# Side-chain changes in a nanobody against an anti-sigma factor antagonist

The target was an anti-sigma factor antagonist from Sphingomonadales: MSDPNLIRVEHPRLDAAIAPAFKDEVTTRVAQGERRVLLDLSAVQFMDSTGLGVLVSLLKRMGGDGRIAVIGAGPAVLKLLQLTRLDTLFAICGSEDEARDALRG

The starting nanobody, numbered sequentially along its chain, was: QVQLVESGGGLVQPGGSLRLSCAASGSISHVVAMGWYRQAPGKQRELVAHILIGDFLFYADSVKGRFTISRDNAKNTVYLQMNSLKPEDTAVYYCNEAYMRPGRGGRYGTEVYQSWGQGTQVTVSS

Predicted complex (target, then binder):
């Protein structure tokens, strides 16, 4: 089983100012139809609706078989994912090993 | 401020069907999630189904294949079609919307708020 596509997000804020650059980065690094992405949000301290929109676009680009596991989400980012219920679409994991396990099953 | 009104609950035999409706009114910002929760007596309220930003759908495992969530944007209405109903589906069903508003003063970013309906009873008796 191949390793998932690991995307380490290096932006401390995922907001309207960064969203275009973040979207370009994601579309360059994640092929349409990609089935497994490990998303490292450990550097991200803030996210708003435009940042969420990029995450939604990533999931759409991956298609119906796509799975995203998230690691490193801080308290503010995690709360936003929970309040918007996007945590029901992503596997929220405590470690890279846990995330790799979630993406196998 | 969003106001939610549920309808469509009632008494039905096992194997039967019901369709719940939830009409939203009032000031509506960016809606990021809308859907249905349920609460049986003595139990915690649990998520049943929702439509998320980007039109992604989620269903609880206990209802997959039996329930279908949909919406009519022109009417600001969310529906839950419940087929093959079982006694364990008996609960009060609550409509819920989560939405974003700009933070105060522009420097605080986006805040997420929720609105709840008053609930509609669904009873499935054998």
């Amino acid at each position: 089983m191949s390793d998932p596509n690991l995307i380490r997000v290096e932006h401390p804020r995922l907001d309207a100012a960064i969203a275009p650059a973040f979207k370009d980065e994601v579309t360059t690094r994640v092929a349409q139809g990609e089935r497994r992405v490990l998303l490292d949000l450990s550097a991200v301290q803030f996210m708003d609706s435009t940042g969420l929109g990029v995450l939604v676009s990533l999931l759409k680009r991956m298609g119906g078989d796509g799975r995203i596991a998230v690691i490193g989400a801080g308290p503010a980012v995690l709360k936003l994912l929970q309040l918007t219920r996007l945590d029901t679409l992503f596997a929220i994991c405590g470690s890279e090993d846990e995330a790799r396990d979630a993406l196998r099953g | 401020q969003v106001q939610l009104v549920e309808s469509g609950g009632g008494l039905v035999q096992p194997g039967g069907s019901l369709r719940l409706s939830c009409a939203a009114s009032g000031s509506i910002s960016h809606v990021v999630a809308m859907g249905w929760y349920r609460q049986a007596p003595g139990k915690q309220r649990e998520l049943v189904a929702h439509i998320l930003i980007g039109d992604f759908l989620f269903y609880a495992d206990s209802v997959k294949g039996r329930f279908t969530i949909s919406r009519d944007n022109a009417k600001n209405t969310v529906y839950l079609q419940m087929n093959s109903l079982k006694p364990e589906d008996t609960a009060v069903y609550y409509c819920n919307e989560a939405y974003m508003r700009p933070g105060r003063g522009g420097r605080y970013g986006t805040e997420v708020y929720q609105s709840w309906g008053q609930g509609t009873q669904v009873t499935v008796s054998s």

All structures and changes in binding were predicted, not measured.

## CDR2 and the base of CDR3

Binding was evaluated for F56E in CDR2, which was predicted to hurt it. The binder's F56 had rested against V56, L59, K60 and L89 on the target's helices. Glutamate probably suited this largely hydrophobic patch poorly, although the variant could not be placed reliably. The starting design remained the running best.

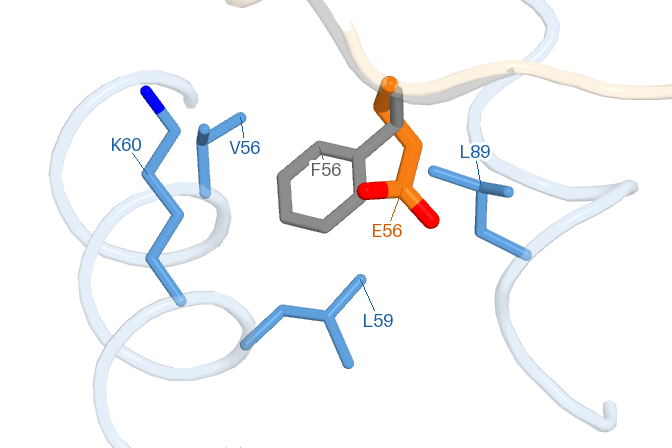
F56E is overlaid on the earlier pose, with the old side chain gray, the new one orange, and target V56, L59, K60 and L89 blue. Only one of the repeated predictions is pictured each time, with dashes for its possible hydrogen bonds; only those that persist from model to model count as bonds in the text.

On this prediction, A98V in CDR3 made binding stronger. Alanine had only grazed target L83 and R85, whereas the larger valine packed against L83. The pose also shifted, moving the binder's V32 from target T84 to target S49 and L52, so the benefit may have extended beyond local packing. A98V was carried forward.

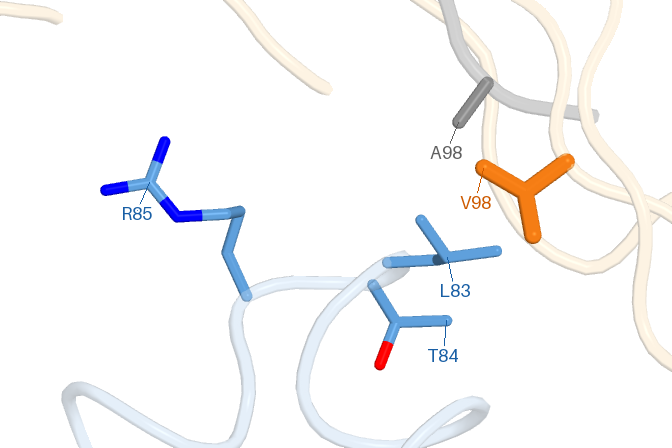
A98V is shown with target L83, T84 and R85.

With L52F in the binder's CDR2, predicted binding deteriorated relative to the running best. Leucine had lain against target T84 and L86; the ring met R85, L86 and L89 instead, and the binder's I53 lost target S49. The extra bulk may have unsettled neighboring contacts, and leucine was kept.

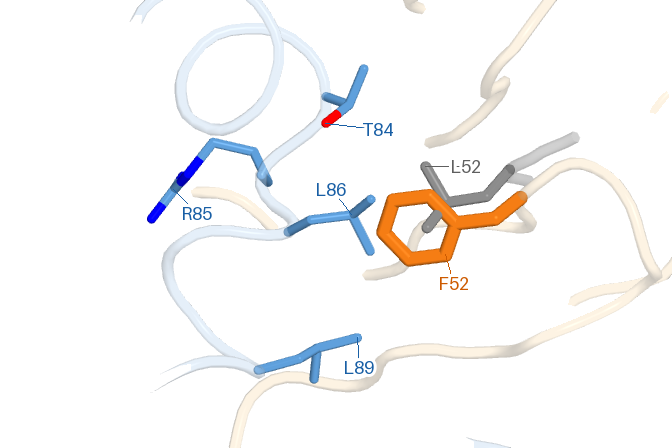
Binder L52F is shown with target T84, R85, L86 and L89.

The F58N variant, also in CDR2, looked like a far better binder than the running best in the prediction. Phenylalanine had leaned on target L89, while the smaller, polar asparagine hardly reached R85 or L89. The contacts did not explain so large a gain. F58N joined A98V in the running best.

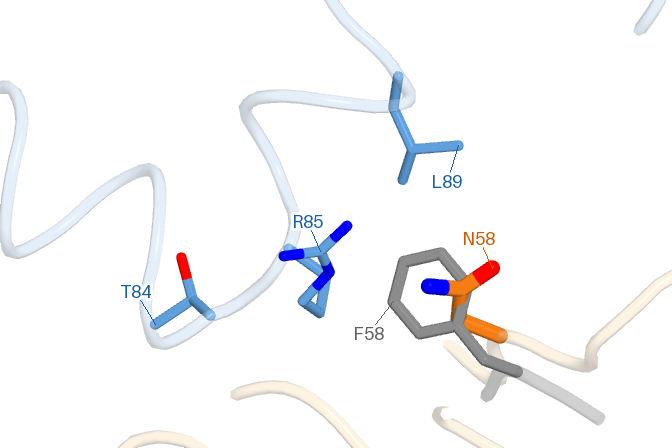
F58N appears beside target T84, R85 and L89.

Binding was modelled for the binder change L52R, which hurt it greatly. Arginine traded target T84 for R85 and L89, kept L86 and hydrogen-bonded to T88. Meanwhile, binder H50 lost target T84 and binder V98 lost target L83. Like phenylalanine, the longer side chain seemed to reach new partners at its neighbors' expense, and it was dropped.

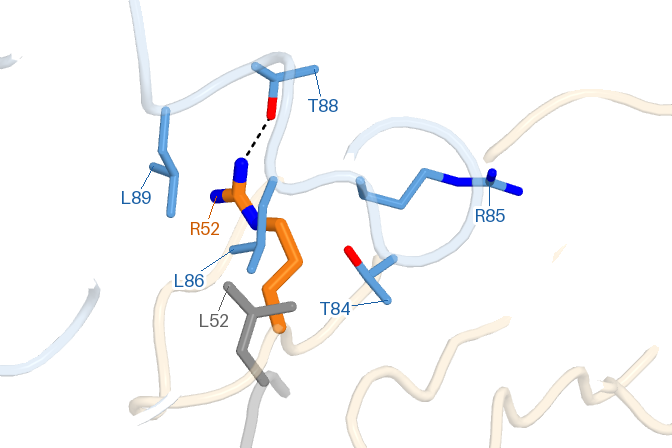
Binder L52R is drawn with target T84, R85, L86, T88 and L89.

## CDR1 and the target's helices

V32H in CDR1 was predicted to make binding much weaker. Valine had contacted target S49 and L52, but histidine kept only S49, and the binder's M100 lost target D48. A polar ring was probably a poor substitute for a compact hydrophobic group beside the target's leucine. Valine stayed.

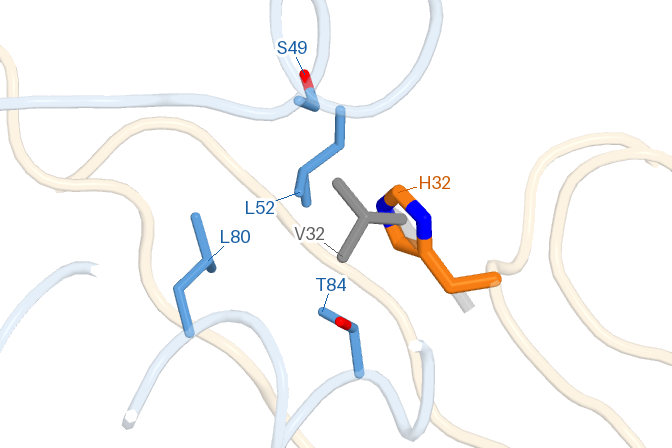
V32H is shown with target S49, L52, L80 and T84.

## Along CDR3 and across to CDR2

For R107N/T110S/V112L in CDR3, computed binding deteriorated sharply relative to the running best. R107N removed a positive charge near the similarly charged target R13, and V112L added target K79 to its contacts with L80 and L83. However, T110S lost a backbone-to-backbone hydrogen bond with target M47 and most of its contact with A76. This variant alone could not assign blame, and none of its changes was kept.

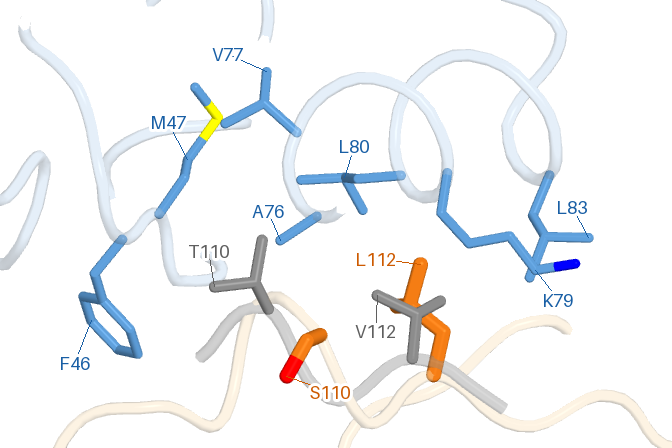
V112L and T110S are shown with target residues including M47, A76, K79, L80 and L83.

The F56Q variant in CDR2 looked like a far worse binder than the running best when modelled. Glutamine still reached target L89 but gave up V56, L59 and K60. Since neutral glutamine and charged glutamate both fared badly, loss of the broad aromatic surface was a likelier cause than charge alone. F56 was retained.

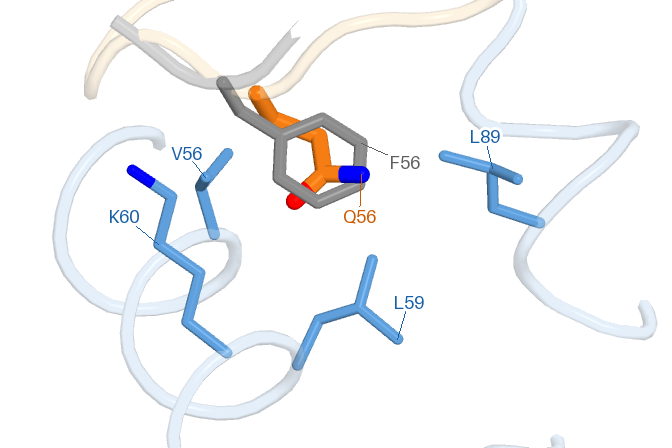
F56Q appears with target V56, L59, K60 and L89.

Binding was evaluated for T110S alone, which hurt it in the prediction. This CDR3 position again lost its backbone hydrogen bond to target M47 and only brushed A76. Serine lacks threonine's methyl group, which may have altered how the loop sat in this design. The change was discarded.

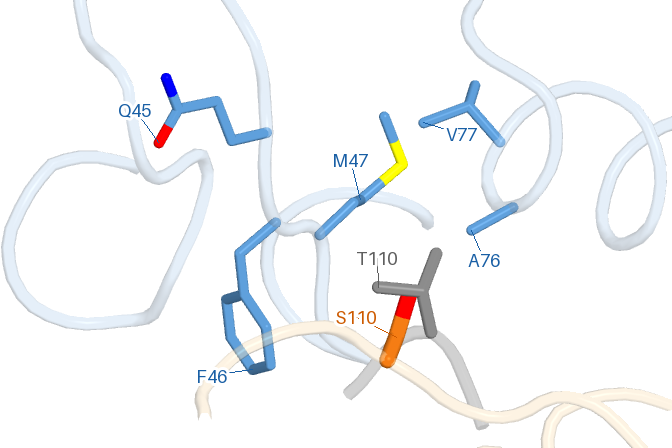
T110S is drawn with target Q45, F46, M47, A76 and V77.

On this prediction, the neighboring change G109N made binding weaker. Glycine had lightly touched target F46, M47 and D48, and asparagine skimmed only F46. Such faint contacts explained little, though the loop may have needed a backbone shape that glycine adopts more easily. G109 stayed.

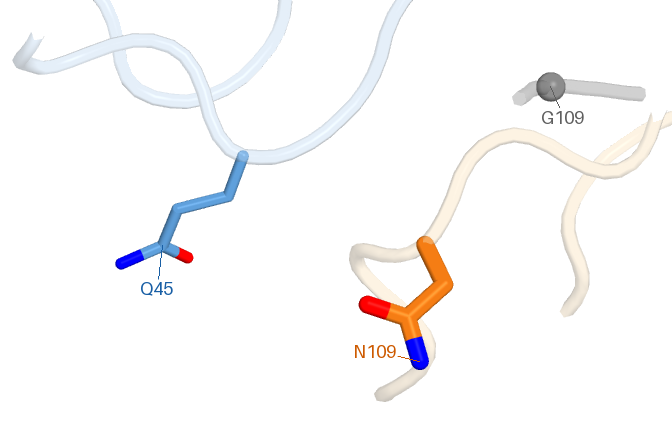
G109N is shown near target Q45, with the old binder overlaid on the new pose.

## Contacts across the CDR loops

With H30I/Y108D/V112A, predicted binding improved relative to the running best. In CDR1, I30 settled against target S49, which histidine had scarcely reached. In CDR3, D108 gave up tyrosine's faint contacts with target F46 and D48, and A112 kept target L80 but lost L83. Binder T110 gained target L80 and binder Q114 gained target L83, perhaps because alanine left them room. No single change could be credited, and all three were carried forward.

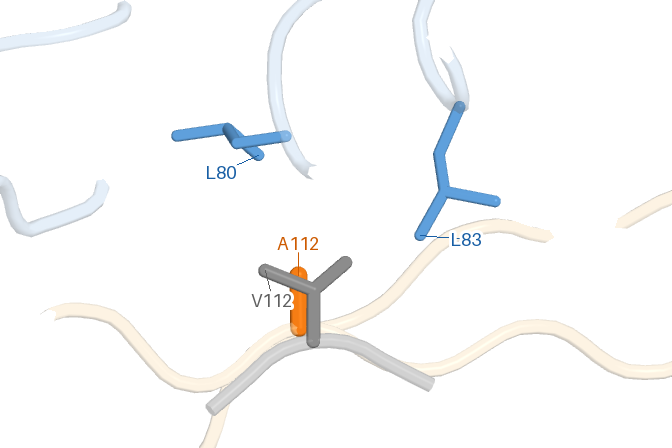
V112A is shown with target L80 and L83.

The I53L/T110G/A112V variant looked like a much worse binder than the running best in the prediction. In CDR2, L53 kept target S49 but lost target L52. In CDR3, G110 lost the hydrogen bond to target M47 and the packing against A76 and L80, while V112 added target K79. Binder G54 also lost its hydrogen bond to target K60, and binder M100 lost target S49. The losses spanned two loops, and the set was rejected.

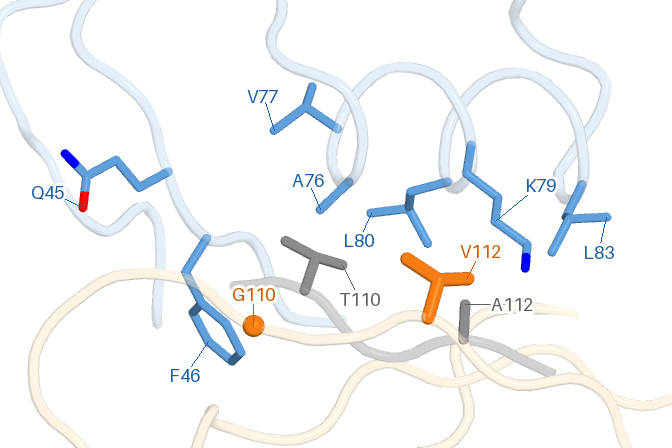
T110G and A112V appear with target residues including F46, A76, K79 and L80.

Binding was computed for V98P in CDR3, which hurt it severely. Valine had rested on target L83, but the proline variant gave no dependable pose for comparison. Proline restricts the backbone and lacks an amide hydrogen, so it may have distorted the base of the loop. V98 was kept.

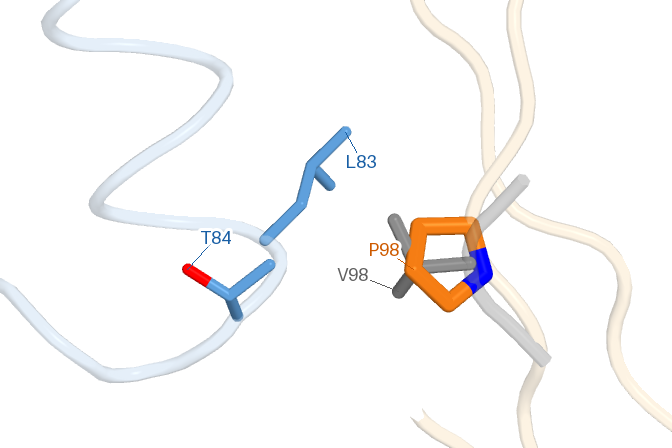
V98P is overlaid on the earlier pose beside target L83 and T84.

V32Y in CDR1 was expected to make binding far weaker. Tyrosine exchanged valine's contact with target L52 for D48, S49 and L80. The binder's CDR3 contacts shifted too: M100 left target S49 and L80 for F46, T110 gained target F46, and R107 met target R13. As with histidine, a ring lost the contact with the target's leucine, suggesting a site suited to a compact side chain. Valine remained.

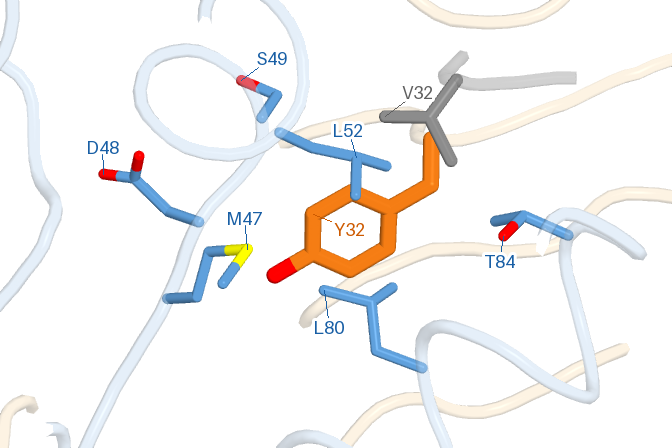
V32Y is drawn with target M47, D48, S49, L52, L80 and T84.

For T110G alone, predicted binding persisted about unchanged relative to the running best. Glycine only grazed target F46 and M47, giving up the hydrogen bond to the M47 backbone and the packing on A76 and L80. Those contacts thus seemed dispensable here, and their loss was a doubtful explanation for serine's earlier cost. The penalty of I53L/T110G/A112V probably came from the other changes or their combination. T110 stayed.

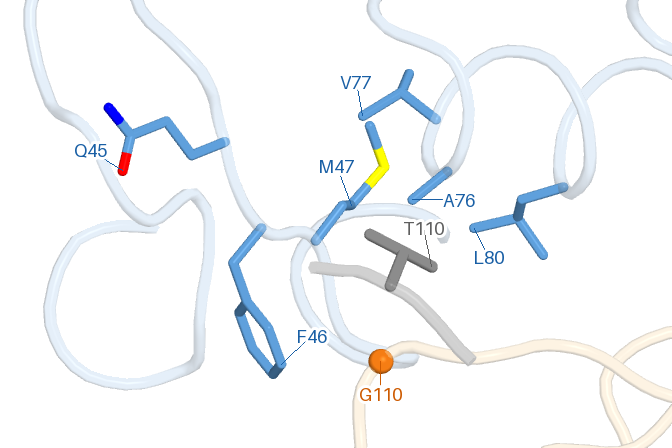
T110G is shown with target Q45, F46, M47, A76, V77 and L80.

The I30E variant in CDR1 looked like neither a better nor a worse binder than the running best when modelled. Glutamate replaced isoleucine's packing against target S49 with a hydrogen bond to it. A small, polar serine could plausibly accept either partner. The running best kept I30.

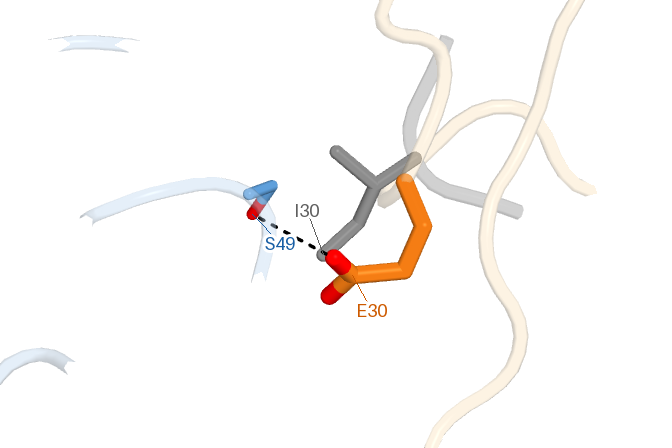
I30E appears beside target S49.

Binding was evaluated for G105S in CDR3, which was predicted neither to help nor to hurt. Neither residue made lasting contact with the target, so the added hydroxyl group probably had little to act on. G105 was retained.

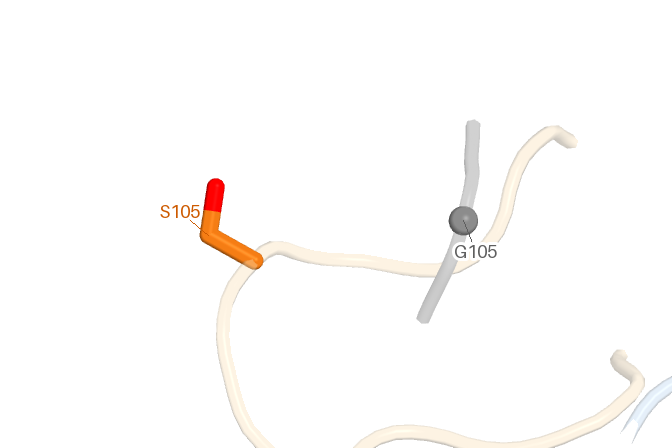
G105S is shown with the old binder overlaid on the new pose and no target residue near enough to draw.

On this prediction, A33I/L52T/G54W in CDR1 and CDR2 made binding much weaker. Binder A33 had grazed target T84, binder L52 had packed against target T84 and L86, and the G54 backbone had hydrogen-bonded to target K60. No reliable pose emerged for the variant. Crowding at the two small positions and loss of leucine's hydrophobic surface were both plausible causes, but they could not be separated. The changes were dropped.

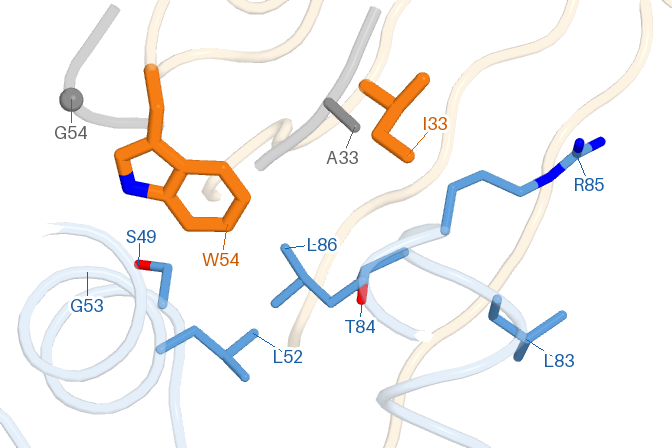
G54W and A33I are drawn with target S49, L52, G53, L83, T84, R85 and L86.

## The whole interface

The best design overall carried H30I/F58N/A98V/Y108D/V112A. Its interface was modelled with confidence, and it was predicted to bind far better than the starting nanobody.

Its sequence was: QVQLVESGGGLVQPGGSLRLSCAASGSISIVVAMGWYRQAPGKQRELVAHILIGDFLNYADSVKGRFTISRDNAKNTVYLQMNSLKPEDTAVYYCNEVYMRPGRGGRDGTEAYQSWGQGTQVTVSS

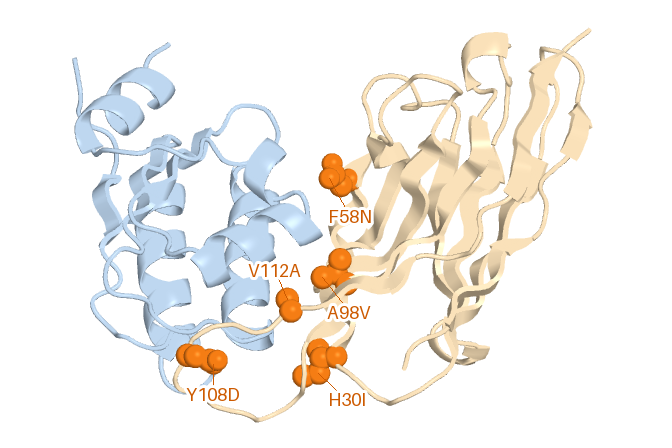
The final complex is shown with the target pale blue, the binder pale orange, and side chains that differ from the start as orange spheres.

The predictions favored hydrophobic packing against the target's helices. In CDR2, that meant an aromatic F56 over target V56, L59, K60 and L89, and leucine at binder position 52 against target T84 and L86. Binder V32 and I53 covered target L52, while valine at binder position 98 met target L83. The G54 backbone bond to target K60, M100 against target L80, and framework Y37 and L47 against target R85 also featured, though none was tested alone.

At binder position 58, asparagine was strongly preferred to phenylalanine despite making less contact, while I30, D108 and A112 were favored only as a set. The binder tolerated glutamate at 30, serine at 105 and glycine at 110. The predictions argued against polar replacements at 56, rings at 32, bulkier residues at 52, proline at 98, asparagine at 109 and serine at 110.